The target is a phage tail assembly chaperone-like domain-containing protein from Desulfocurvibacter africanus; the chain used here may be only one domain of it. The binder is a 93-residue minibinder built from five helices. Everything said here about structure or binding comes from computer prediction, and nothing has been measured.

Target sequence: MAVESPAPSVDQLANAIRAKRDRRLAASDRYRLPDYPHADEAARQAWLGYRQALRNVPEQEGFPWSGANDPAVPWPAEPVGEQG

Starting binder sequence: QSFSYEEYLKKISKEKKELVEKSMYLLKKFYDKLKKKNPGKSEDELFDLIEEDKEYKKEKNKILKKFGAVNLSPIELGFLNNSAWYLLKKELQ

Predicted structure:
């Protein structure tokens, strides 16, 4: 069992948000490639918009809230695929 | 600093309220399943597992398509998604 866990610092909370943002950006890197076969232009723009919203999260009022899992963090959602 | 999901949920359309409710129910379904499979994991660890679960993602996309949410911006989809997470956390208290 952990001996004691001091409350996270503001820097630790901010770094957790940046780490999650960076993981989401990395997971979506393929969708910004010029040759990725998006279904249409709207799909491509939605992914670029998602990625821009991710980059903007640390600029929002309240940053770093209570860290990456705080519901107050304005995480954008991934675009919905238009397969159907 | 204090965005209120209760106030947000009061202002959105009936259709979006239903979408949030269905999304929360889907999250609860996967939370209960993954908690049984992973009894030593914390809530935050289980939430992370849900977000990456391929079956969850497929079912979530079907719900979003059924409610015509495919054209919503990532920011508005984010508020709806985060509302469902907020409600789940409130339910688990």
């Amino acid at each position: 069992m952990a001996v004691e866990s001091p409350a996270p610092s503001v820097d630790q909370l901010a770094n957790a948000i940046r780490a999650k943002r960076d993981r989401r950006l990395a997971a979506s890197d393929r969708y910004r490639l010029p040759d990725y076969p998006h279904a249409d232009e709207a799909a491509r723009q939605a992914w670029l918009g998602y990625r821009q919203a991710l980059r903007n999260v640390p600029e929002q009022e309240g940053f770093p809230w209570s860290g990456a899992n705080d519901p107050a963090v304005p995480w954008p959602a991934e675009p919905v695929g238009e397969q159907g | 600093q204090s965005f209120s999901y209760e106030e947000y949920l009061k202002k959105i359309s009936k259709e979006k309220k239903e979408l949030v409710e269905k999304s929360m129910y889907l999250l609860k379904k996967f939370y209960d399943k993954l908690k049984k499979k992973n009894p030593g994991k914390s809530e935050d660890e289980l939430f992370d597992l849900i977000e990456e679960d391929k079956e969850y993602k497929k079912e979530k996309n079907k719900i979003l398509k059924k409610f015509g949410a495919v054209n919503l911006s990532p920011i508005e989809l984010g508020f709806l998604n985060n509302s469902a997470w907020y409600l789940l956390k409130k339910e688990l208290q």

The site on the target has three parts. One helix presents the basic residues K20 and R24. Another offers a shallow surface of small residues, A46, G49 and A53, beside the aromatic Y50. The rest is loop: Q60 and E61, then a proline-rich stretch from N69 to V80, and Q83.

In the starting model, helix 3 of the binder faces the basic patch, with E51 in salt bridges to target K20 and R24 and D44 against target N69. Binder P74 and I75, on helix 5, rest on target Y50 and A53. Binder Y5, N82, Y86 and K89 line the loop around target P71, while L64, K65 and V70 meet target V80. Each round below compares a variant with the current lead, which at first is this starting design.

**Round 1: L77H**

The substitution is L77H, on helix 5 of the binder. L77 makes only light contact with target A77, E78 and V80.

The change is computed to be unfavorable, by a plain margin, and the starting design remains the current lead. The model gives no dependable placement for H77, so its new contacts cannot be read. Histidine is more polar than leucine, which may suit this largely apolar spot less well, but the light contact alone does not explain the loss.

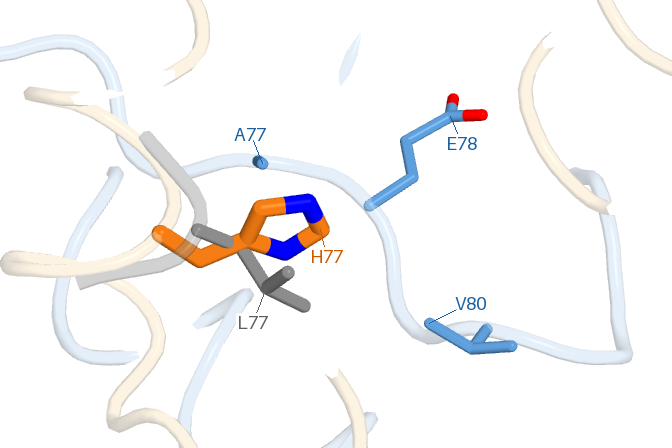
Close-up of L77H, with the old side chain in gray, the new one in orange and target residues A77, E78 and V80 in blue. These views use one predicted model apiece and draw its polar contacts as dashes; the description keeps to bonds found in a majority of the models.

**Round 2: L77A**

The same leucine, grazing target A77, E78 and V80, is now replaced by alanine: L77A.

The variant scores far below the current lead, which is kept. Again the predicted complex is too uncertain to show what A77 of the binder touches. Alanine stays apolar but gives up most of the side chain, so lost bulk is a possible reason, though not one the old contacts demonstrate.

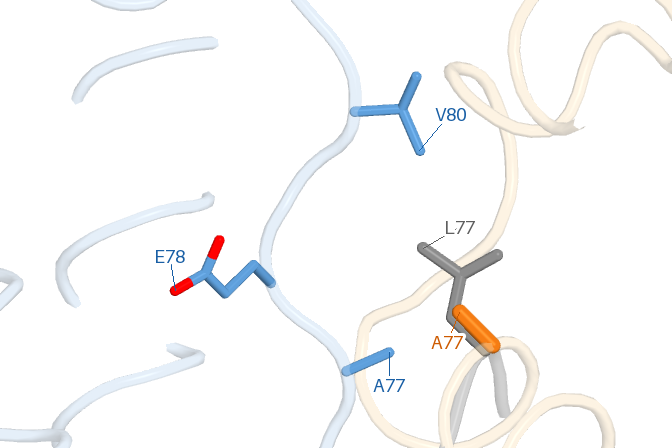
Close-up of L77A, with target residues A77, E78 and V80 drawn.

**Round 3: L77I**

Here L77 becomes isoleucine, L77I. The two side chains have the same atoms in a different branching pattern, and the starting point is the same light touch on target A77, E78 and V80.

Predicted affinity decreases by a large margin, and the current lead stands. No trustworthy set of contacts emerges for I77. Since size and polarity hardly change, the shape of the side chain may matter here; the contacts do not show why.

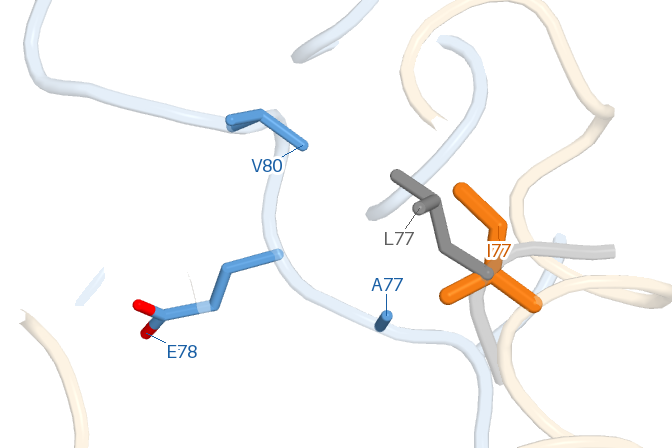
Close-up of L77I, with target residues A77, E78 and V80 drawn.

**Round 4: P74M + G78R**

Two substitutions on helix 5 arrive together, P74M + G78R. P74 rests on target Y50 and shares a backbone-to-backbone hydrogen bond with target A77. G78 lies one turn further along, lightly touching target W75, P76 and A77.

The pair is strongly disfavored by the calculation, so P74 and G78 stay. The model does not settle on a pose for either new residue. Arginine brings a long, charged side chain to a place where glycine has none, and crowding is a plausible cause, but the round cannot divide the loss between the two changes.

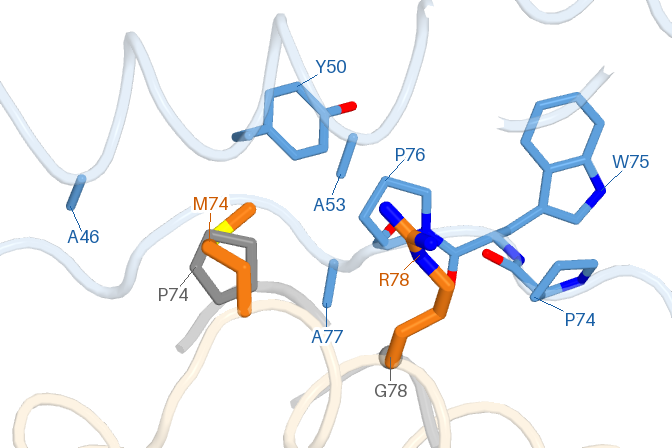
Close-up of P74M and G78R, the variant laid onto the earlier design's pose, with target residues A46, Y50, A53, P74, W75, P76 and A77 drawn.

**Round 5: E51S**

The substitution is E51S, on helix 3. E51 forms salt bridges with both K20 and R24 of the target.

The modelled interface deteriorates greatly, and the current lead is unchanged. Contacts for S51 cannot be assigned with any confidence. The likely reason is charge: serine is neutral and cannot form a salt bridge with either basic residue.

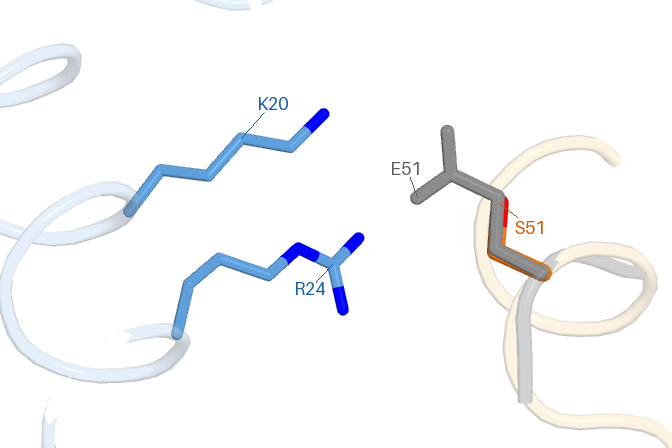
Close-up of E51S, the variant laid onto the earlier design's pose, with target residues K20 and R24 drawn.

**Round 6: D44K**

D44K reverses a charge on helix 3, replacing an acid with a base. In the current lead, D44 packs against target N69.

This variant falls far below the lead in the calculation and is not carried forward. Where K44 would sit is left unresolved. A positive charge added to the binder face that meets target K20 and R24 probably works against the attraction there, although D44 itself is not seen in a salt bridge.

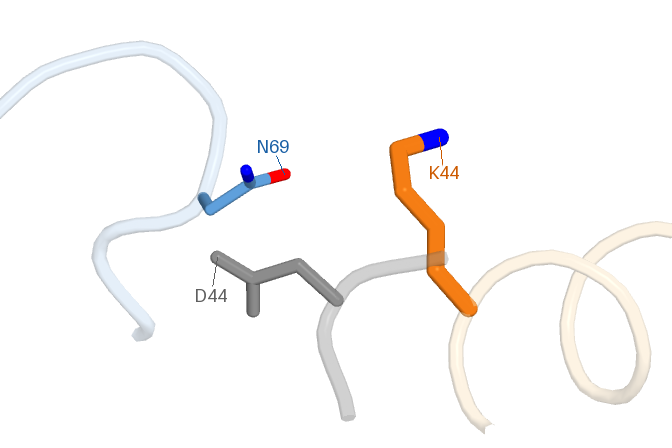
Close-up of D44K, with target residue N69 drawn.

**Round 7: Y5W + K65M**

This round joins Y5W on helix 1 with K65M on helix 4. The side chain of Y5 packs on target P71 and hydrogen-bonds to its backbone. K65 packs on target V80, and its side chain hydrogen-bonds to the backbone of target G81.

Together they are computed to be unfavorable, a plain loss, and the lead keeps Y5 and K65. Neither W5 nor M65 receives a reliable pose. Methionine cannot replace the hydrogen bond made by lysine's charged end, which may contribute; how much belongs to tryptophan is unknown.

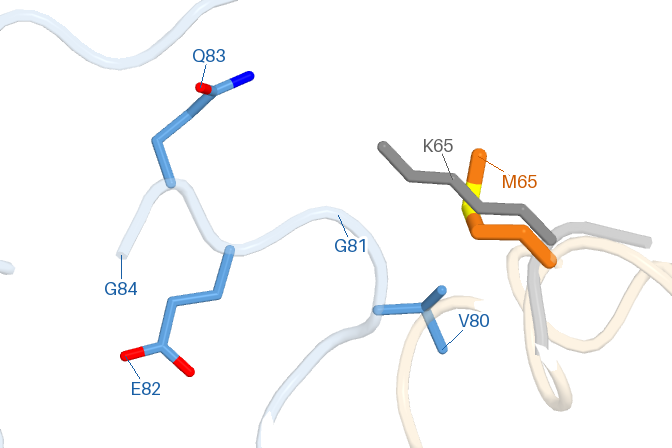
Close-up of K65M, with target residues V80, G81, E82, Q83 and G84 drawn.

**Round 8: D48A**

The substitution is D48A, on helix 3 between D44 and E51. D48 has only slight contact with target K20 and N69 in the current lead.

Predicted affinity drops sharply, and D48 is retained. The new alanine has no contacts that can be read with confidence. Removing a negative charge close to target K20 is a reasonable explanation, even though no salt bridge is modelled for D48 at this stage.

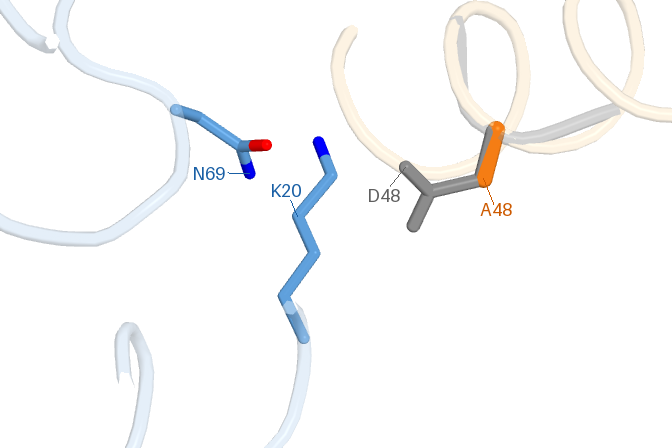
Close-up of D48A, the variant laid onto the earlier design's pose, with target residues K20 and N69 drawn.

**Round 9: Q1F + P74Q**

The substitutions are Q1F, at the start of the chain, and P74Q, on helix 5. Q1 has no lasting contact with the target. P74 packs on target Y50 and shares the backbone hydrogen bond with target A77.

The combination scores far below the current lead, which stays in place. The prediction is too unsure to position F1 or Q74. Glutamine is polar and flexible where proline is compact and rigid, so it may fit less well against target Y50, but Q1F could also carry part of the loss.

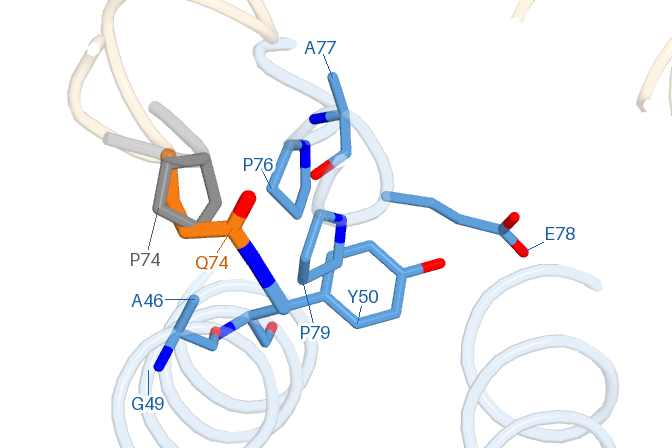
Close-up of P74Q, with target residues A46, G49, Y50, P76, A77, E78 and P79 drawn.

**Round 10: Y5L**

Y5 is changed alone this time, to leucine: Y5L. The tyrosine packs on target P71 and hydrogen-bonds to that residue's backbone.

The substitution is favored by the calculation, a plain gain, and the design with L5 becomes the current lead. L5 still packs on target P71 but without the hydrogen bond. Elsewhere, K65 no longer packs on target V80, and N82 loses its hydrogen bond to the backbone of target W75. With contacts lost and none gained, the list does not explain the improvement.

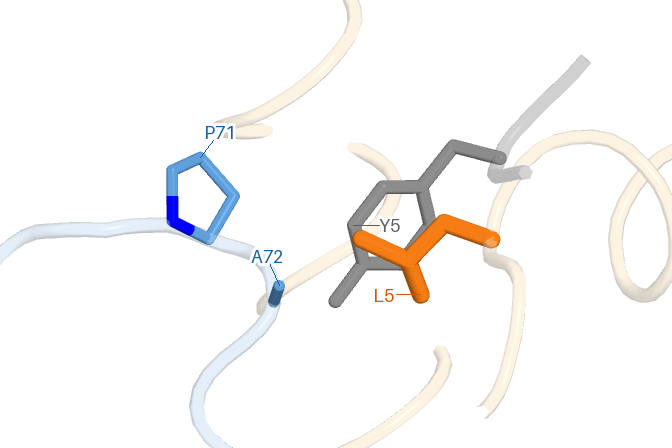
Close-up of Y5L, with target residues P71 and A72 drawn.

**Round 11: L5V + N82Q**

Starting from the new lead, L5V is combined with N82Q on helix 5. L5 packs on target P71. The side chain of N82 hydrogen-bonds to the backbone of target V73.

The modelled interface improves again, plainly, and this double variant becomes the current lead. V5 only skims target P71. Q82 hydrogen-bonds to the backbone of both P71 and V73 and packs on W75 of the target. At the start of the chain, S2 now packs on target E61, and F3 on target A72 and P74. Glutamine's longer side chain probably helps it reach more of the loop, but the separate share of L5V is unknown.

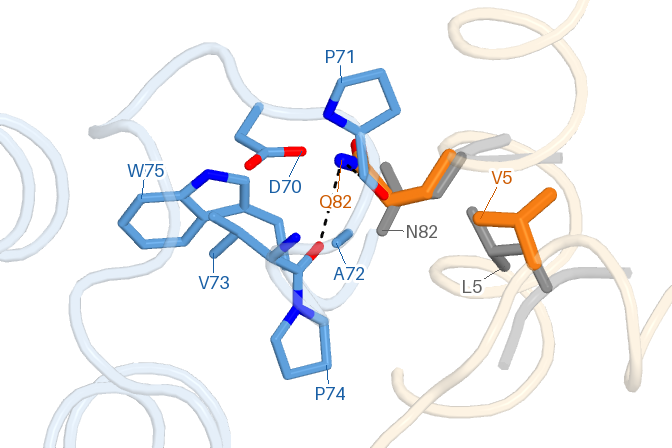
Close-up of L5V and N82Q, with target residues D70, P71, A72, V73, P74 and W75 drawn.

**Round 12: V5Y + Q82I**

V5Y restores the original tyrosine at position 5, while Q82I places an apolar residue on helix 5. V5 lightly touches target P71. Q82 hydrogen-bonds to the backbone of target P71 and V73 and packs on target W75.

The pair is computed to be highly unfavorable, and V5 and Q82 remain in the lead. No dependable contacts can be listed for Y5 or I82. Isoleucine's side chain cannot hydrogen-bond, so the loss of Q82's polar contacts is a likely factor, with the part played by Y5 unresolved.

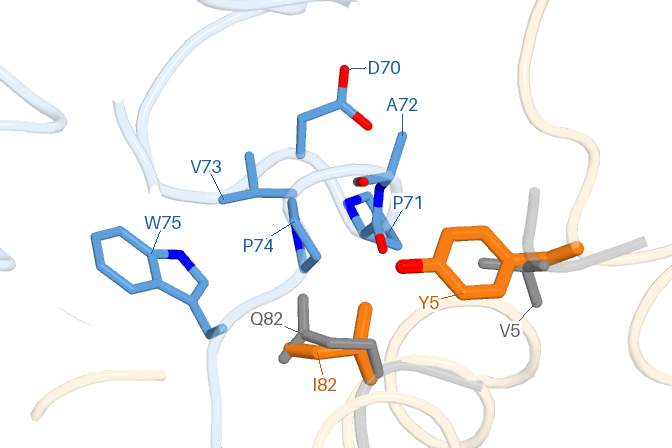
Close-up of V5Y and Q82I, the variant laid onto the earlier design's pose, with target residues D70, P71, A72, V73, P74 and W75 drawn.

**Round 13: E51V + Q82G**

The next substitutions are E51V on helix 3 and Q82G on helix 5. E51 holds salt bridges to target K20 and R24; Q82 has its hydrogen bonds to the backbone of target P71 and V73 and its packing on target W75.

Predicted affinity decreases by a large margin, and the lead is unchanged. Neither replacement can be placed with confidence. Valine carries no charge and glycine has no side chain, so both sets of interactions are probably forfeited, but their individual costs cannot be separated.

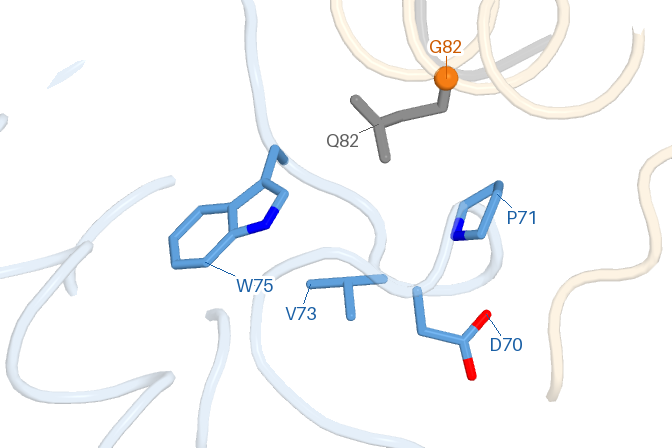
Close-up of Q82G, the variant laid onto the earlier design's pose, with target residues D70, P71, V73 and W75 drawn.

**Round 14: F3L**

The substitution is F3L, in the loop before helix 1. F3 packs on A72 and P74 of the target.

It is strongly disfavored by the calculation, and F3 is kept. L3 has no lasting contact with the target. Leucine is apolar too, but it is smaller and lacks the flat aromatic ring, which may be what holds F3 against the proline-rich loop.

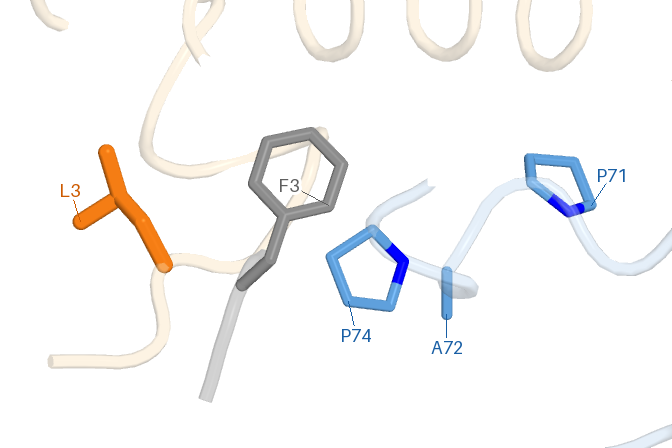
Close-up of F3L, with target residues P71, A72 and P74 drawn.

**Round 15: L77I**

L77I returns, now in the lead that carries V5 and Q82. L77 lightly touches target A77 and E78.

The variant scores far below the lead, as it does in the starting background. I77 again lacks a pose firm enough to interpret. The side chain's shape may be important, since its size and apolar character are nearly unchanged, but the contacts leave the size of the effect unexplained.

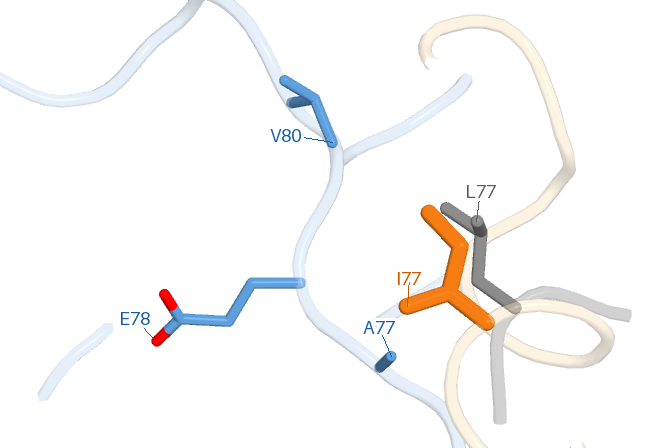
Close-up of L77I, the variant laid onto the earlier design's pose, with target residues A77, E78 and V80 drawn.

**Round 16: D48T + E51G**

Two acids on helix 3 change together, D48T + E51G. In the current lead, D48 forms a salt bridge with target K20, and E51 forms salt bridges with target K20 and R24.

The modelled interface deteriorates greatly, so both acids stay. The contacts of T48 and G51 remain undetermined. Both replacements are neutral, and losing the negative charge opposite the target's basic patch is the probable reason.

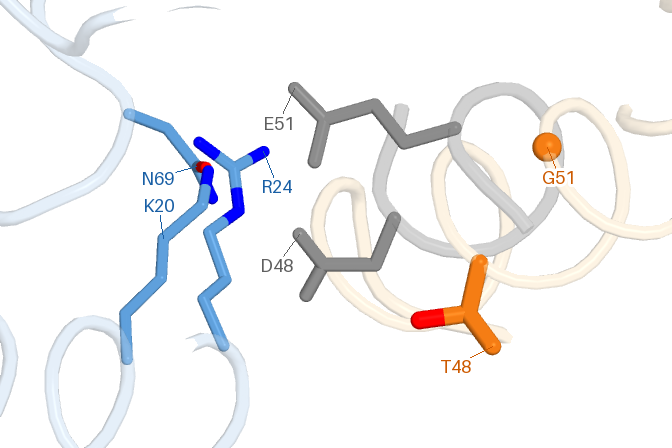
Close-up of D48T and E51G, the variant laid onto the earlier design's pose, with target residues K20, R24 and N69 drawn.

**Round 17: G78M**

The substitution is G78M, on helix 5. G78 lightly touches target W75, P76 and A77.

The change is computed to be far less favorable than the lead, which is retained. M78 does pack on target P74 and W75, and other contacts appear: F47 on target N69, and salt bridges from D48 and E52 to target R23. In exchange, S2 loses target E61, and F3 loses target A72 and P74. The bulkier methionine may displace F3 from the loop, at a cost the new contacts do not repay.

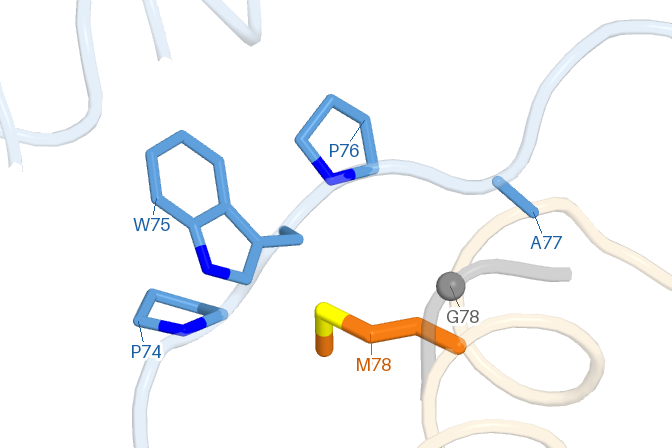
Close-up of G78M, with target residues P74, W75, P76 and A77 drawn.

**The final design**

The best design overall is the one from round 11, which differs from the start by Y5V and N82Q. It scores far above the starting design, and its interface is predicted with confidence, though real binding remains untested.

Final binder sequence: QSFSVEEYLKKISKEKKELVEKSMYLLKKFYDKLKKKNPGKSEDELFDLIEEDKEYKKEKNKILKKFGAVNLSPIELGFLNQSAWYLLKKELQ

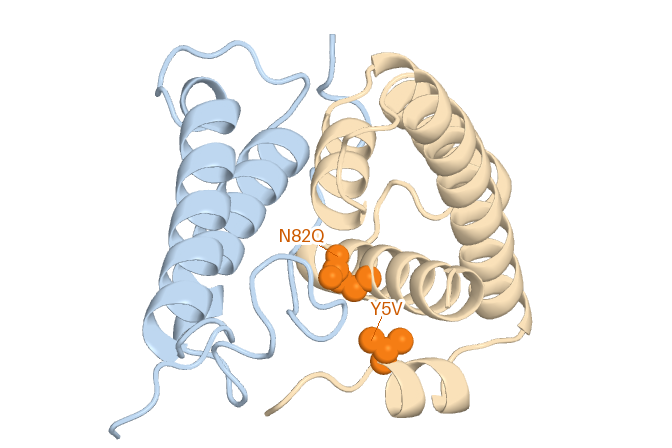
The whole final complex, with the target in pale blue, the binder in pale orange and the side chains that differ from the start as orange spheres.

**What this target wants from a binder**

The predictions favor negative charge on helix 3, opposite target K20 and R24. E51 and D48 provide it through salt bridges, and every neutral replacement tried there loses heavily, alone or in company. D44, beside target N69, should not become a lysine.

Against the proline-rich loop, the predictions favor an aromatic residue at position 3, where leucine loses its hold, and a long polar side chain at position 82, where glutamine reaches the backbone of target P71 and V73 as well as W75. Isoleucine and glycine at 82 appear only in losing pairs, so their own cost is less certain. At position 5, leucine improves on tyrosine, and valine is carried in the best design, though its gain comes jointly with N82Q.

Helix 5 tolerates little in these models. Leucine is preferred at 77 over histidine, alanine and isoleucine, for reasons the contacts leave open. Glycine suits 78: methionine there is unfavorable by itself, and arginine fails alongside P74M. Proline at 74, against target Y50, looks worth keeping, although both of its replacements were modelled with a second change. I75 on target A53, V70 on target V80, and Y86 and K89 near target P71 and N69 complete the predicted interface, but no substitution examines them.